# Nanobody design against a Carnobacteriaceae cysteine desulfurase

Target, cysteine desulfurase from Carnobacteriaceae (possibly a single domain): MKSNTQSLPGGTTRYGISDQAVRYTLRDNAFSVTKNGNFQYERHLSKQLMDKRAPRLKISVSKDLTDLTISTVAPNGLKKIDLYKNDQRQDARIFAEQILDDLVANRVLEKVDP

Starting nanobody (both chains are numbered sequentially): QVQLQESGGGLVQAGGSLRLSCAASGSFNSLSIVGWYRQAPGKEREFVATIFGKDFTDYADSVKGRFTISRDNAKNTVYLQMNSLKPEDTAVYYCAVDPNFIPPVAESEVYWGQGTQVTVSS

Modelled complex:
């Protein structure tokens, strides 16, 4: 099974879907199943509960576990943003990196060489 | 859906220690943000501490250095170790979980426990 590699927009670390991942791995790690059977993870990037003013991290995985998408968007979800371009986005950037590191630790994702 | 139950509150002398526990029924994982909040009589609920993952933590300035949040994902439990307690720490302490992983673009909901009373006598 082959998957694309992705990075956070503006980032240099690349991620792929772990070769150990199966469908329940995704569901056990906060992914929901969409109507088309794909997997989706999305959250605001703030440690403050209910902080809807923070940027969002979006991660999608195809149902056959071959296609990975990672994006970061404005709080309203409409505009793509670069967490690395603005120091005022540093907290959101650190949190997004922590989320991805946890997904790697849980065998959902893996870090890959460029 | 997550249900939360706090425990470990009680009456303690100033300078003493308590450890609060928050046990979750239903599943949550390391990707949830768990926090402690408190509310004293006549005041607004205020932030105390949050944790994401194993050790990605944040604390209110008033408790930094005295309180420590930790979690045990195998037991679905989060802890708040409270040391060097002061009378101004007297409040009902609430555990809260933000399981903000329900796509797409769904509004996240924070789950709150019923609270546990902490009373610090001088």
């Amino acid at each position: 099974m082959k998957s694309n590699t992705q990075s956070l927009p503006g980032g240099t670390t690349r991620y792929g879907i772990s070769d150990q991942a199966v469908r329940y791995t995704l569901r056990d790690n906060a992914f929901s199943v969409t109507k088309n059977g794909n997997f989706q993870y999305e959250r605001h990037l703030s440690k403050q509960l209910m902080d809807k003013r923070a940027p969002r991290l979006k991660i999608s995985v195809s149902k056959d576990l071959t296609d990975l998408t990672i994006s970061t968007v404005a709080p309203n979800g409409l505009k793509k943003i670069d967490l690395y371009k603005n120091d005022q986005r540093q907290d959101a950037r650190i949190f997004a990196e922590q989320i991805l590191d946890d997904l790697v630790a849980n065998r959902v994702l893996e870090k890959v060489d460029p | 859906q997550v249900q939360l139950q706090e425990s470990g509150g009680g009456l303690v002398q100033a300078g003493g220690s308590l450890r609060l526990s928050c046990a979750a029924s239903g599943s949550f994982n390391s990707l949830s943000i768990v926090g402690w909040y408190r509310q004293a009589p006549g005041k607004e609920r205020e932030f105390v501490a949050t944790i994401f993952g194993k050790d990605f933590t944040d604390y209110a300035d008033s408790v930094k250095g005295r309180f420590t949040i930790s979690r045990d994902n195998a037991k679905n439990t989060v802890y708040l170790q409270m040391n060097s307690l002061k009378p101004e720490d007297t409040a009902v302490y609430y555990c809260a979980v933000d399981p903000n992983f329900i796509p797409p673009v769904a509004e996240s909901e924070v789950y709150w426990g019923q609270g546990t009373q902490v009373t610090v006598s001088s």

All structures and binding effects described here are computed, not measured.

## CDR3 and CDR1 at the target's strand edge

Step 1 changes N to L at position 100, in CDR3, and predicted affinity is higher. N100 lies against target R43, whereas leucine also reaches A30 and Y41, a surface that probably suits a nonpolar side chain. Backbone hydrogen bonds also form from binder L31 to target Y41 and from binder F101 to target E42. This design becomes the parent, the basis for subsequent changes.

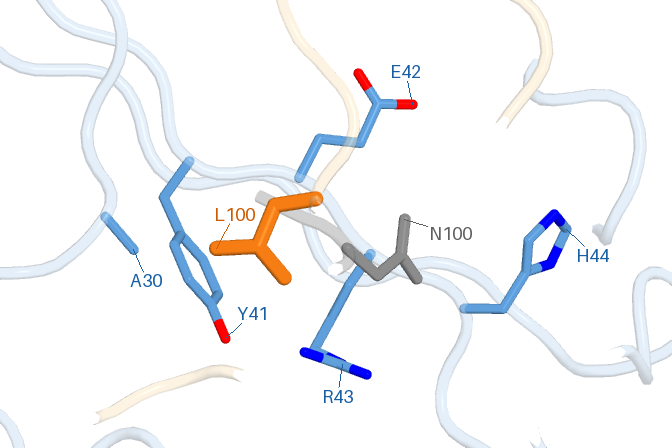
N to L at position 100 near target A30, Y41 and R43, with the old side chain gray, the new one orange and target residues blue. Here and below, any dashes link polar atoms that lie close in one sampled model; the text follows the consensus of the predictions, so the two can differ.

Step 2, N to S at position 29 in CDR1, is predicted to be harmless but brings no gain. Either side chain rests against target A30, suggesting that the amide adds little. The parent is unchanged.

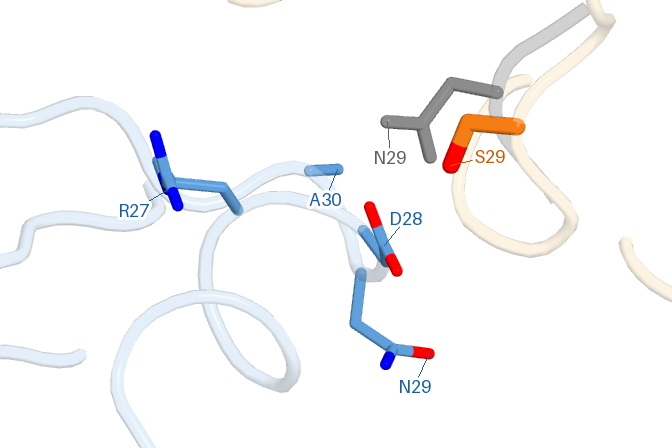
N to S at position 29, beside target D28, N29 and A30.

Step 3 combines D to E at position 98, L to I at position 100 and I to M at position 102, all in CDR3. The predicted effect is negative. D98 forms a salt bridge with target R43 and contacts L49, but E98 here only grazes them. I100 retains R43 while losing A30 and Y41, and M102 meets target S32 as isoleucine did. Binder F101 gains a backbone hydrogen bond to target S32, but binder L31 loses its bond to Y41. No single change can be blamed, and the parent stays.

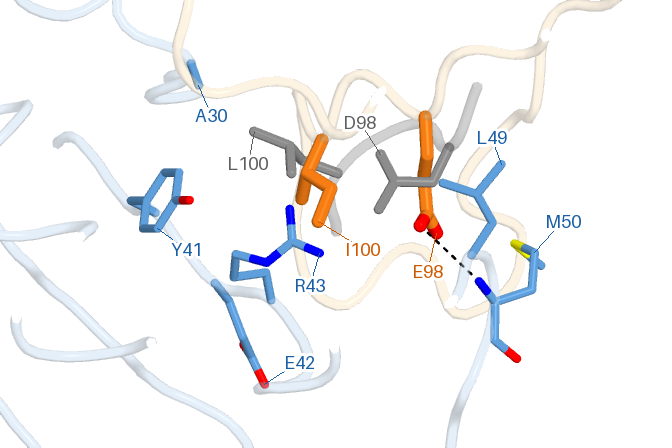
L to I at position 100 and D to E at position 98, with target A30, Y41, R43 and L49.

## CDR1 and CDR2 between the target's loop and helix

Step 4 changes I to D at position 33 (CDR1), T to Q at position 50 (CDR2) and D to I at position 98. Predicted affinity is much lower, and the variant cannot be placed reliably on the target. In the parent, I33 sits among target R43, K47, L49 and F95, while T50 skims K47. Putting a charge into that largely greasy site and removing the D98 salt bridge are both plausible costs. The variant is dropped.

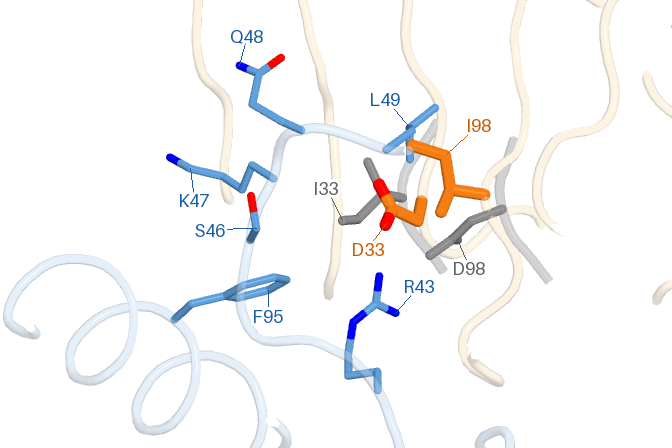
I to D at position 33 and D to I at position 98, overlaid on the parent's pose near target R43, K47, L49 and F95.

Step 5 makes only F to I at position 52, in CDR2, and is predicted to impair binding severely, again leaving the binding mode uncertain. The parent's ring lies against F95, Q98 and I99 of a target helix. Hydrophobicity alone seems insufficient here, and a broad aromatic face may be needed. F52 is retained.

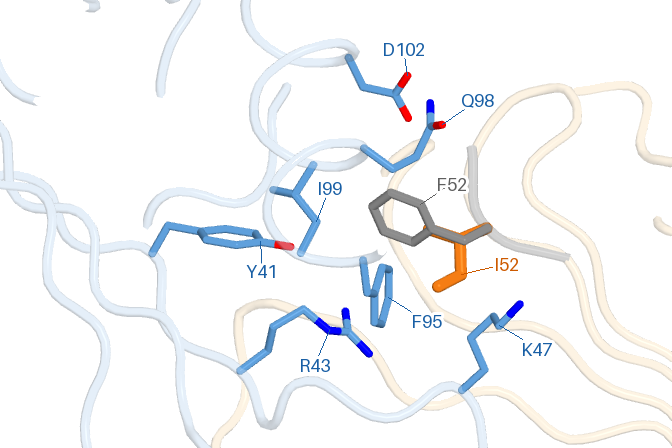
F to I at position 52, overlaid on the parent's pose beside target F95, Q98 and I99.

With I to L at position 33, L to P at position 100 and V to Y at position 110 (CDR3), step 6 is expected to yield a stronger binder. L33 keeps target K47 and L49 but leaves R43 and F95. P100 preserves the nonpolar contact with A30 and Y41, and Y110 trades L49 for M50 and K52. Binder T50 now reaches target L49, and D98 adds a backbone hydrogen bond to R43, although F52 loses Q98. A closer fit to the target's loop may explain the gain, but the credit cannot be divided. All three changes enter the parent.

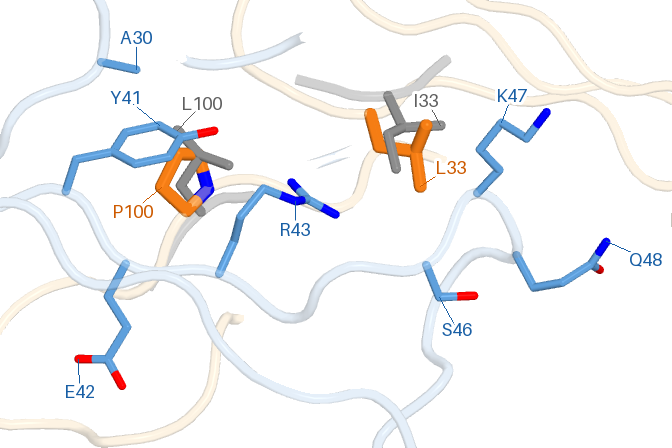
I to L at position 33 and L to P at position 100, with target A30, Y41, R43 and K47.

Step 7 introduces L to G at position 31 (CDR1), L to W at position 33 and P to V at position 99 (CDR3). The predicted effect is strongly negative. Glycine keeps the backbone bond to target Y41 but forfeits leucine's contacts with N29, Y41, D102 and L103. W33 exchanges L49 for R43, and V99 loses proline's faint contact with R43. Binder T50 also lets go of target K47 and L49. New hydrogen bonds from binder S30 apparently cannot compensate, and the parent stands.

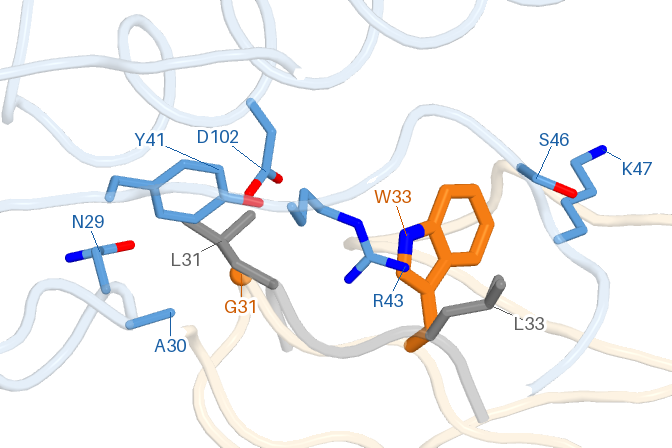
L to G at position 31 and L to W at position 33, near target N29, Y41, R43 and K47.

In step 8, L to F at position 33 is tested alone, and predicted affinity is far lower. The ring keeps target L49 and reaches R43 and F95, but loses K47. Binder T57 loses its backbone bond to K47, and binder N29 and L31 lose contact with target A30 and Y41, respectively. The ring probably fits poorly enough to displace its neighbors. L33 stays.

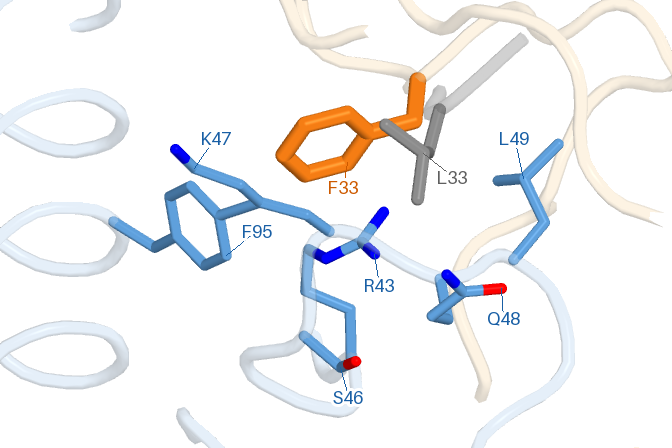
L to F at position 33, among target R43, K47, L49 and F95.

Step 9 changes S to G at position 30 (CDR1), L to P at position 33 and P to S at position 103 (CDR3), and is predicted to be harmful. G30 gives up a marginal contact with target N106. P33 meets R43, K47 and F95 but not L49, while S103 replaces proline's contact against target S32 and Q40 with a hydrogen bond to Q40. Binder T50 and D58 lose target L49 and K47, respectively, suggesting a looser hold on the loop. The changes are discarded.

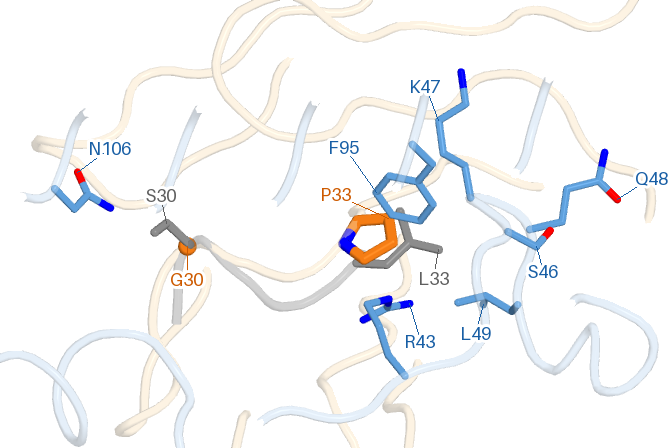
L to P at position 33 and S to G at position 30, with target K47, L49, F95 and N106.

Step 10 joins F to M at position 52, P to S at position 100 and Y to H at position 110. The result is expected to be a much weaker binder. M52 still touches target F95 and I99 and adds Q98, but lacks an aromatic face. S100 only brushes A30 and Y41, and H110 keeps M50 without K52. Hydrogen bonds from binder L31 to target Y41 and from T50 to K47 disappear. The cost may be spread over several sites, and the parent is kept.

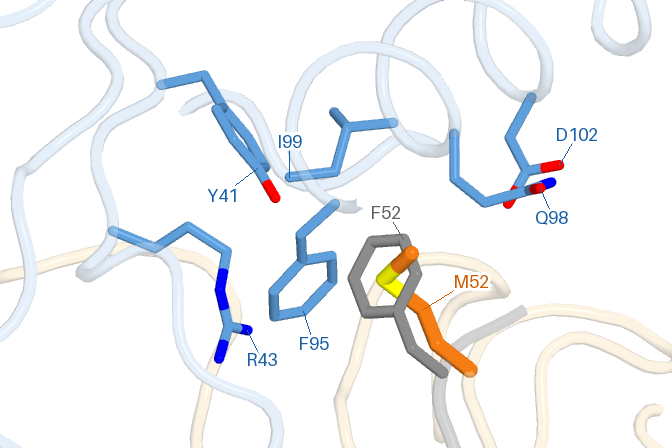
F to M at position 52, facing target F95, Q98 and I99.

Step 11 alters CDR1 with L to N at position 31, S to A at position 32 and L to F at position 33, and is predicted to impair binding greatly. N31 replaces leucine's nonpolar contacts with hydrogen bonds to target Y41 and D102, and its backbone bonds to R43. A32 loses a slight contact with R43, and F33 leaves K47 and L49 for S46 and F95. F33 was already costly alone in step 8, so the other changes are hard to judge. None is kept.

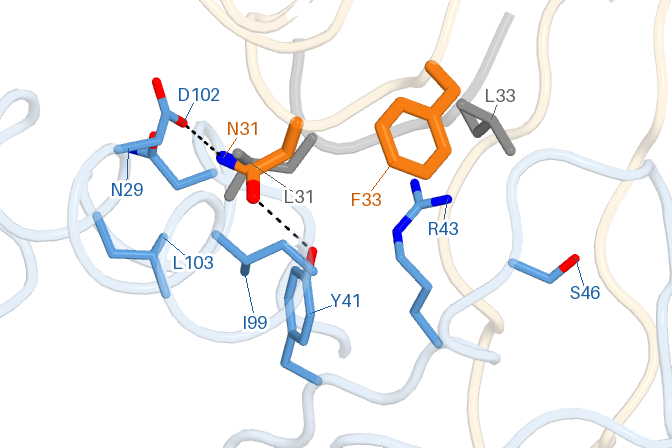
L to N at position 31 and L to F at position 33, near target Y41, R43, S46 and D102.

For step 12, with L to K at position 33, D to F at position 58 (CDR2) and A to E at position 106 (CDR3), predicted affinity is much lower. K33 hydrogen-bonds to the backbone of target S46 and Q48, but brings its positive charge close to R43, a likely repulsion. Binder T57 loses its bond to K47. F58 contacts K47 as aspartate did, though without the opposite charge, and position 106 remains at the fringe of target R56. The parent is unchanged.

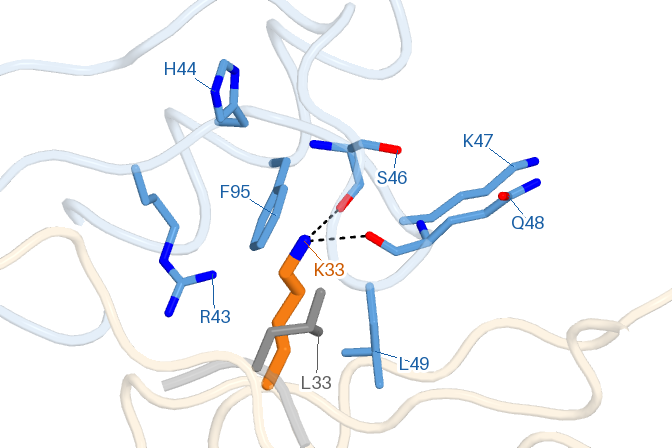
L to K at position 33, with target R43, S46, Q48 and L49.

## CDR3 and CDR1 around target R43 and Y41

Step 13, D to E at position 98 alone, is predicted to improve binding. Both residues form a salt bridge and a backbone hydrogen bond with target R43, touch L49 and bond to the M50 backbone. The contacts therefore do not explain the gain, although the longer side chain may reach its partners more comfortably. The same change appeared in step 3 with other changes and another parent, showing how context can obscure a useful substitution. E98 joins the parent.

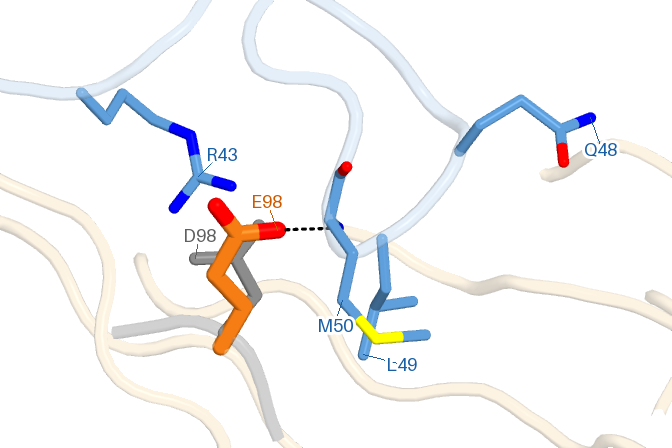
D to E at position 98, beside target R43, L49 and M50.

Step 14 changes D to S at position 58, F to P at position 101 (CDR3) and A to S at position 106. The predicted effect is large and negative. F101 spans target E42, R43, H44 and R56 and bonds backbone to backbone with E42. Proline, which has no backbone NH, loses that bond along with H44 and R56. Binder L31 and E98 lose hydrogen bonds too. Contacts at positions 58 and 106 differ little, making P101 the likeliest cause, though it is not isolated. The variant is set aside.

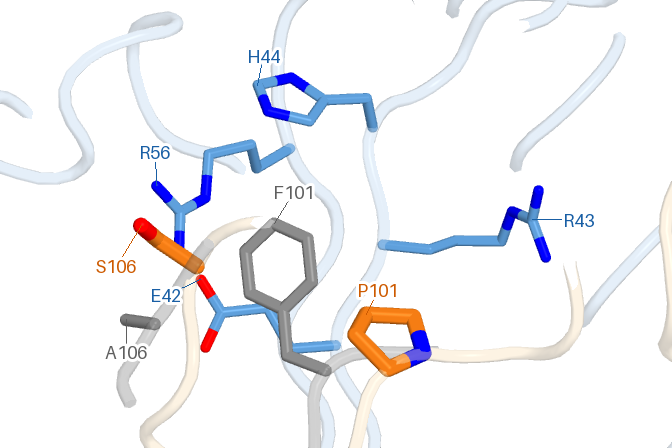
F to P at position 101 and A to S at position 106, with target E42, R43, H44 and R56.

Step 15 combines N to S at position 29, L to M at position 31 and A to D at position 106, and is predicted to be harmful. S29 preserves the contacts with target D28 and A30, and M31 adds I99 and D102 to those of leucine. D106 skims target K52 instead of E42 and R56. Meanwhile, binder E98 loses its hydrogen bonds involving R43 and M50, and P100 loses Y41, suggesting that CDR3 shifts unfavorably. The parent stays.

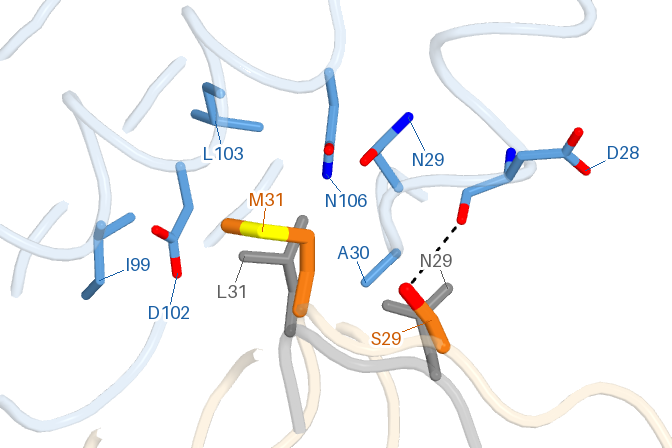
L to M at position 31 and N to S at position 29, near target D28, A30, I99 and D102.

Step 16 takes N to S at position 29 and L to M at position 31 together with S to N at position 32, and predicted affinity is higher. S29 keeps the hydrogen bond to the target D28 backbone but loses A30. M31 matches leucine's contacts with target N29, Y41 and L103, and N32 only grazes A30 and R43. These contacts offer no clear explanation. The contrast with step 15 could reflect a benefit from N32, a penalty from D106, or both. All three changes are kept.

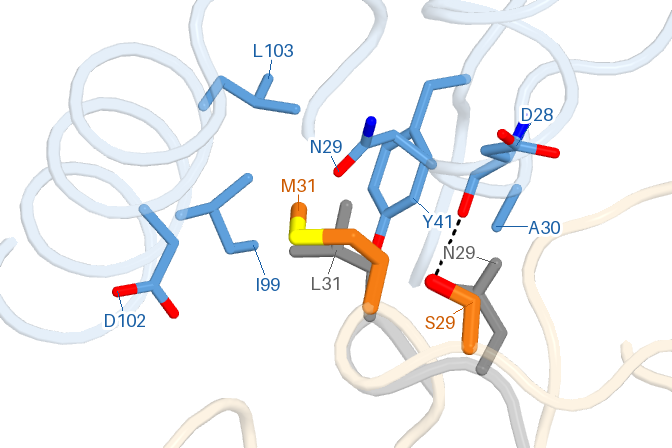
L to M at position 31 and N to S at position 29, with target D28, N29, Y41 and L103.

## The whole interface

The design from step 16 is the best overall and is expected to be a much stronger binder than the starting nanobody. It carries S29, M31, N32, L33, E98, P100 and Y110, and its interface is predicted with confidence.

Final nanobody: QVQLQESGGGLVQAGGSLRLSCAASGSFSSMNLVGWYRQAPGKEREFVATIFGKDFTDYADSVKGRFTISRDNAKNTVYLQMNSLKPEDTAVYYCAVEPPFIPPVAESEYYWGQGTQVTVSS

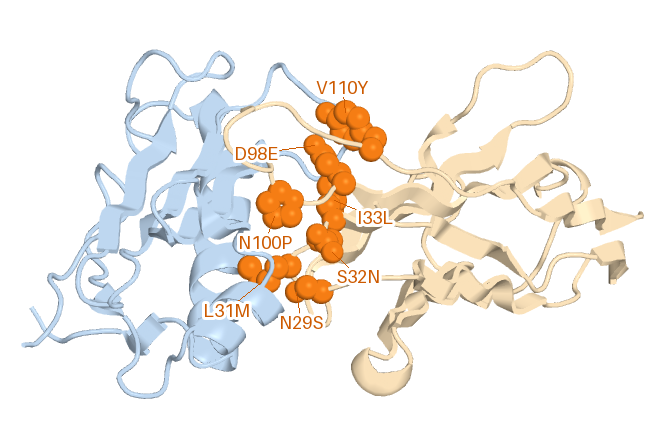
The final complex, with the target pale blue, the binder pale orange and side chains that differ from the start shown as orange spheres.

Along the target's strand, the predictions favor an acidic residue at binder position 98, preferably glutamate, to pair with R43. They favor proline or leucine at position 100 against A30 and Y41, and F101 with its backbone bond to E42. Leucine or methionine at position 31 covers target Y41 and L103.

At the target's helix, the predictions favor aromatic F52 against F95 and I99, with binder F56 alongside, although F56 is never varied. At the K47 to M50 loop, they favor a medium aliphatic residue such as leucine at position 33, supported by binder T50, T57 and Y110 and by framework Y37, F47 and W112.

The clearest changes to avoid are phenylalanine at position 33 and isoleucine at position 52, each strongly unfavorable alone in the predictions. Evidence from combined changes also argues against a charge, tryptophan or proline at position 33, serine at position 100 and proline at position 101. New hydrogen bonds appear to be poor compensation for losing the fit against this target's strand and loop.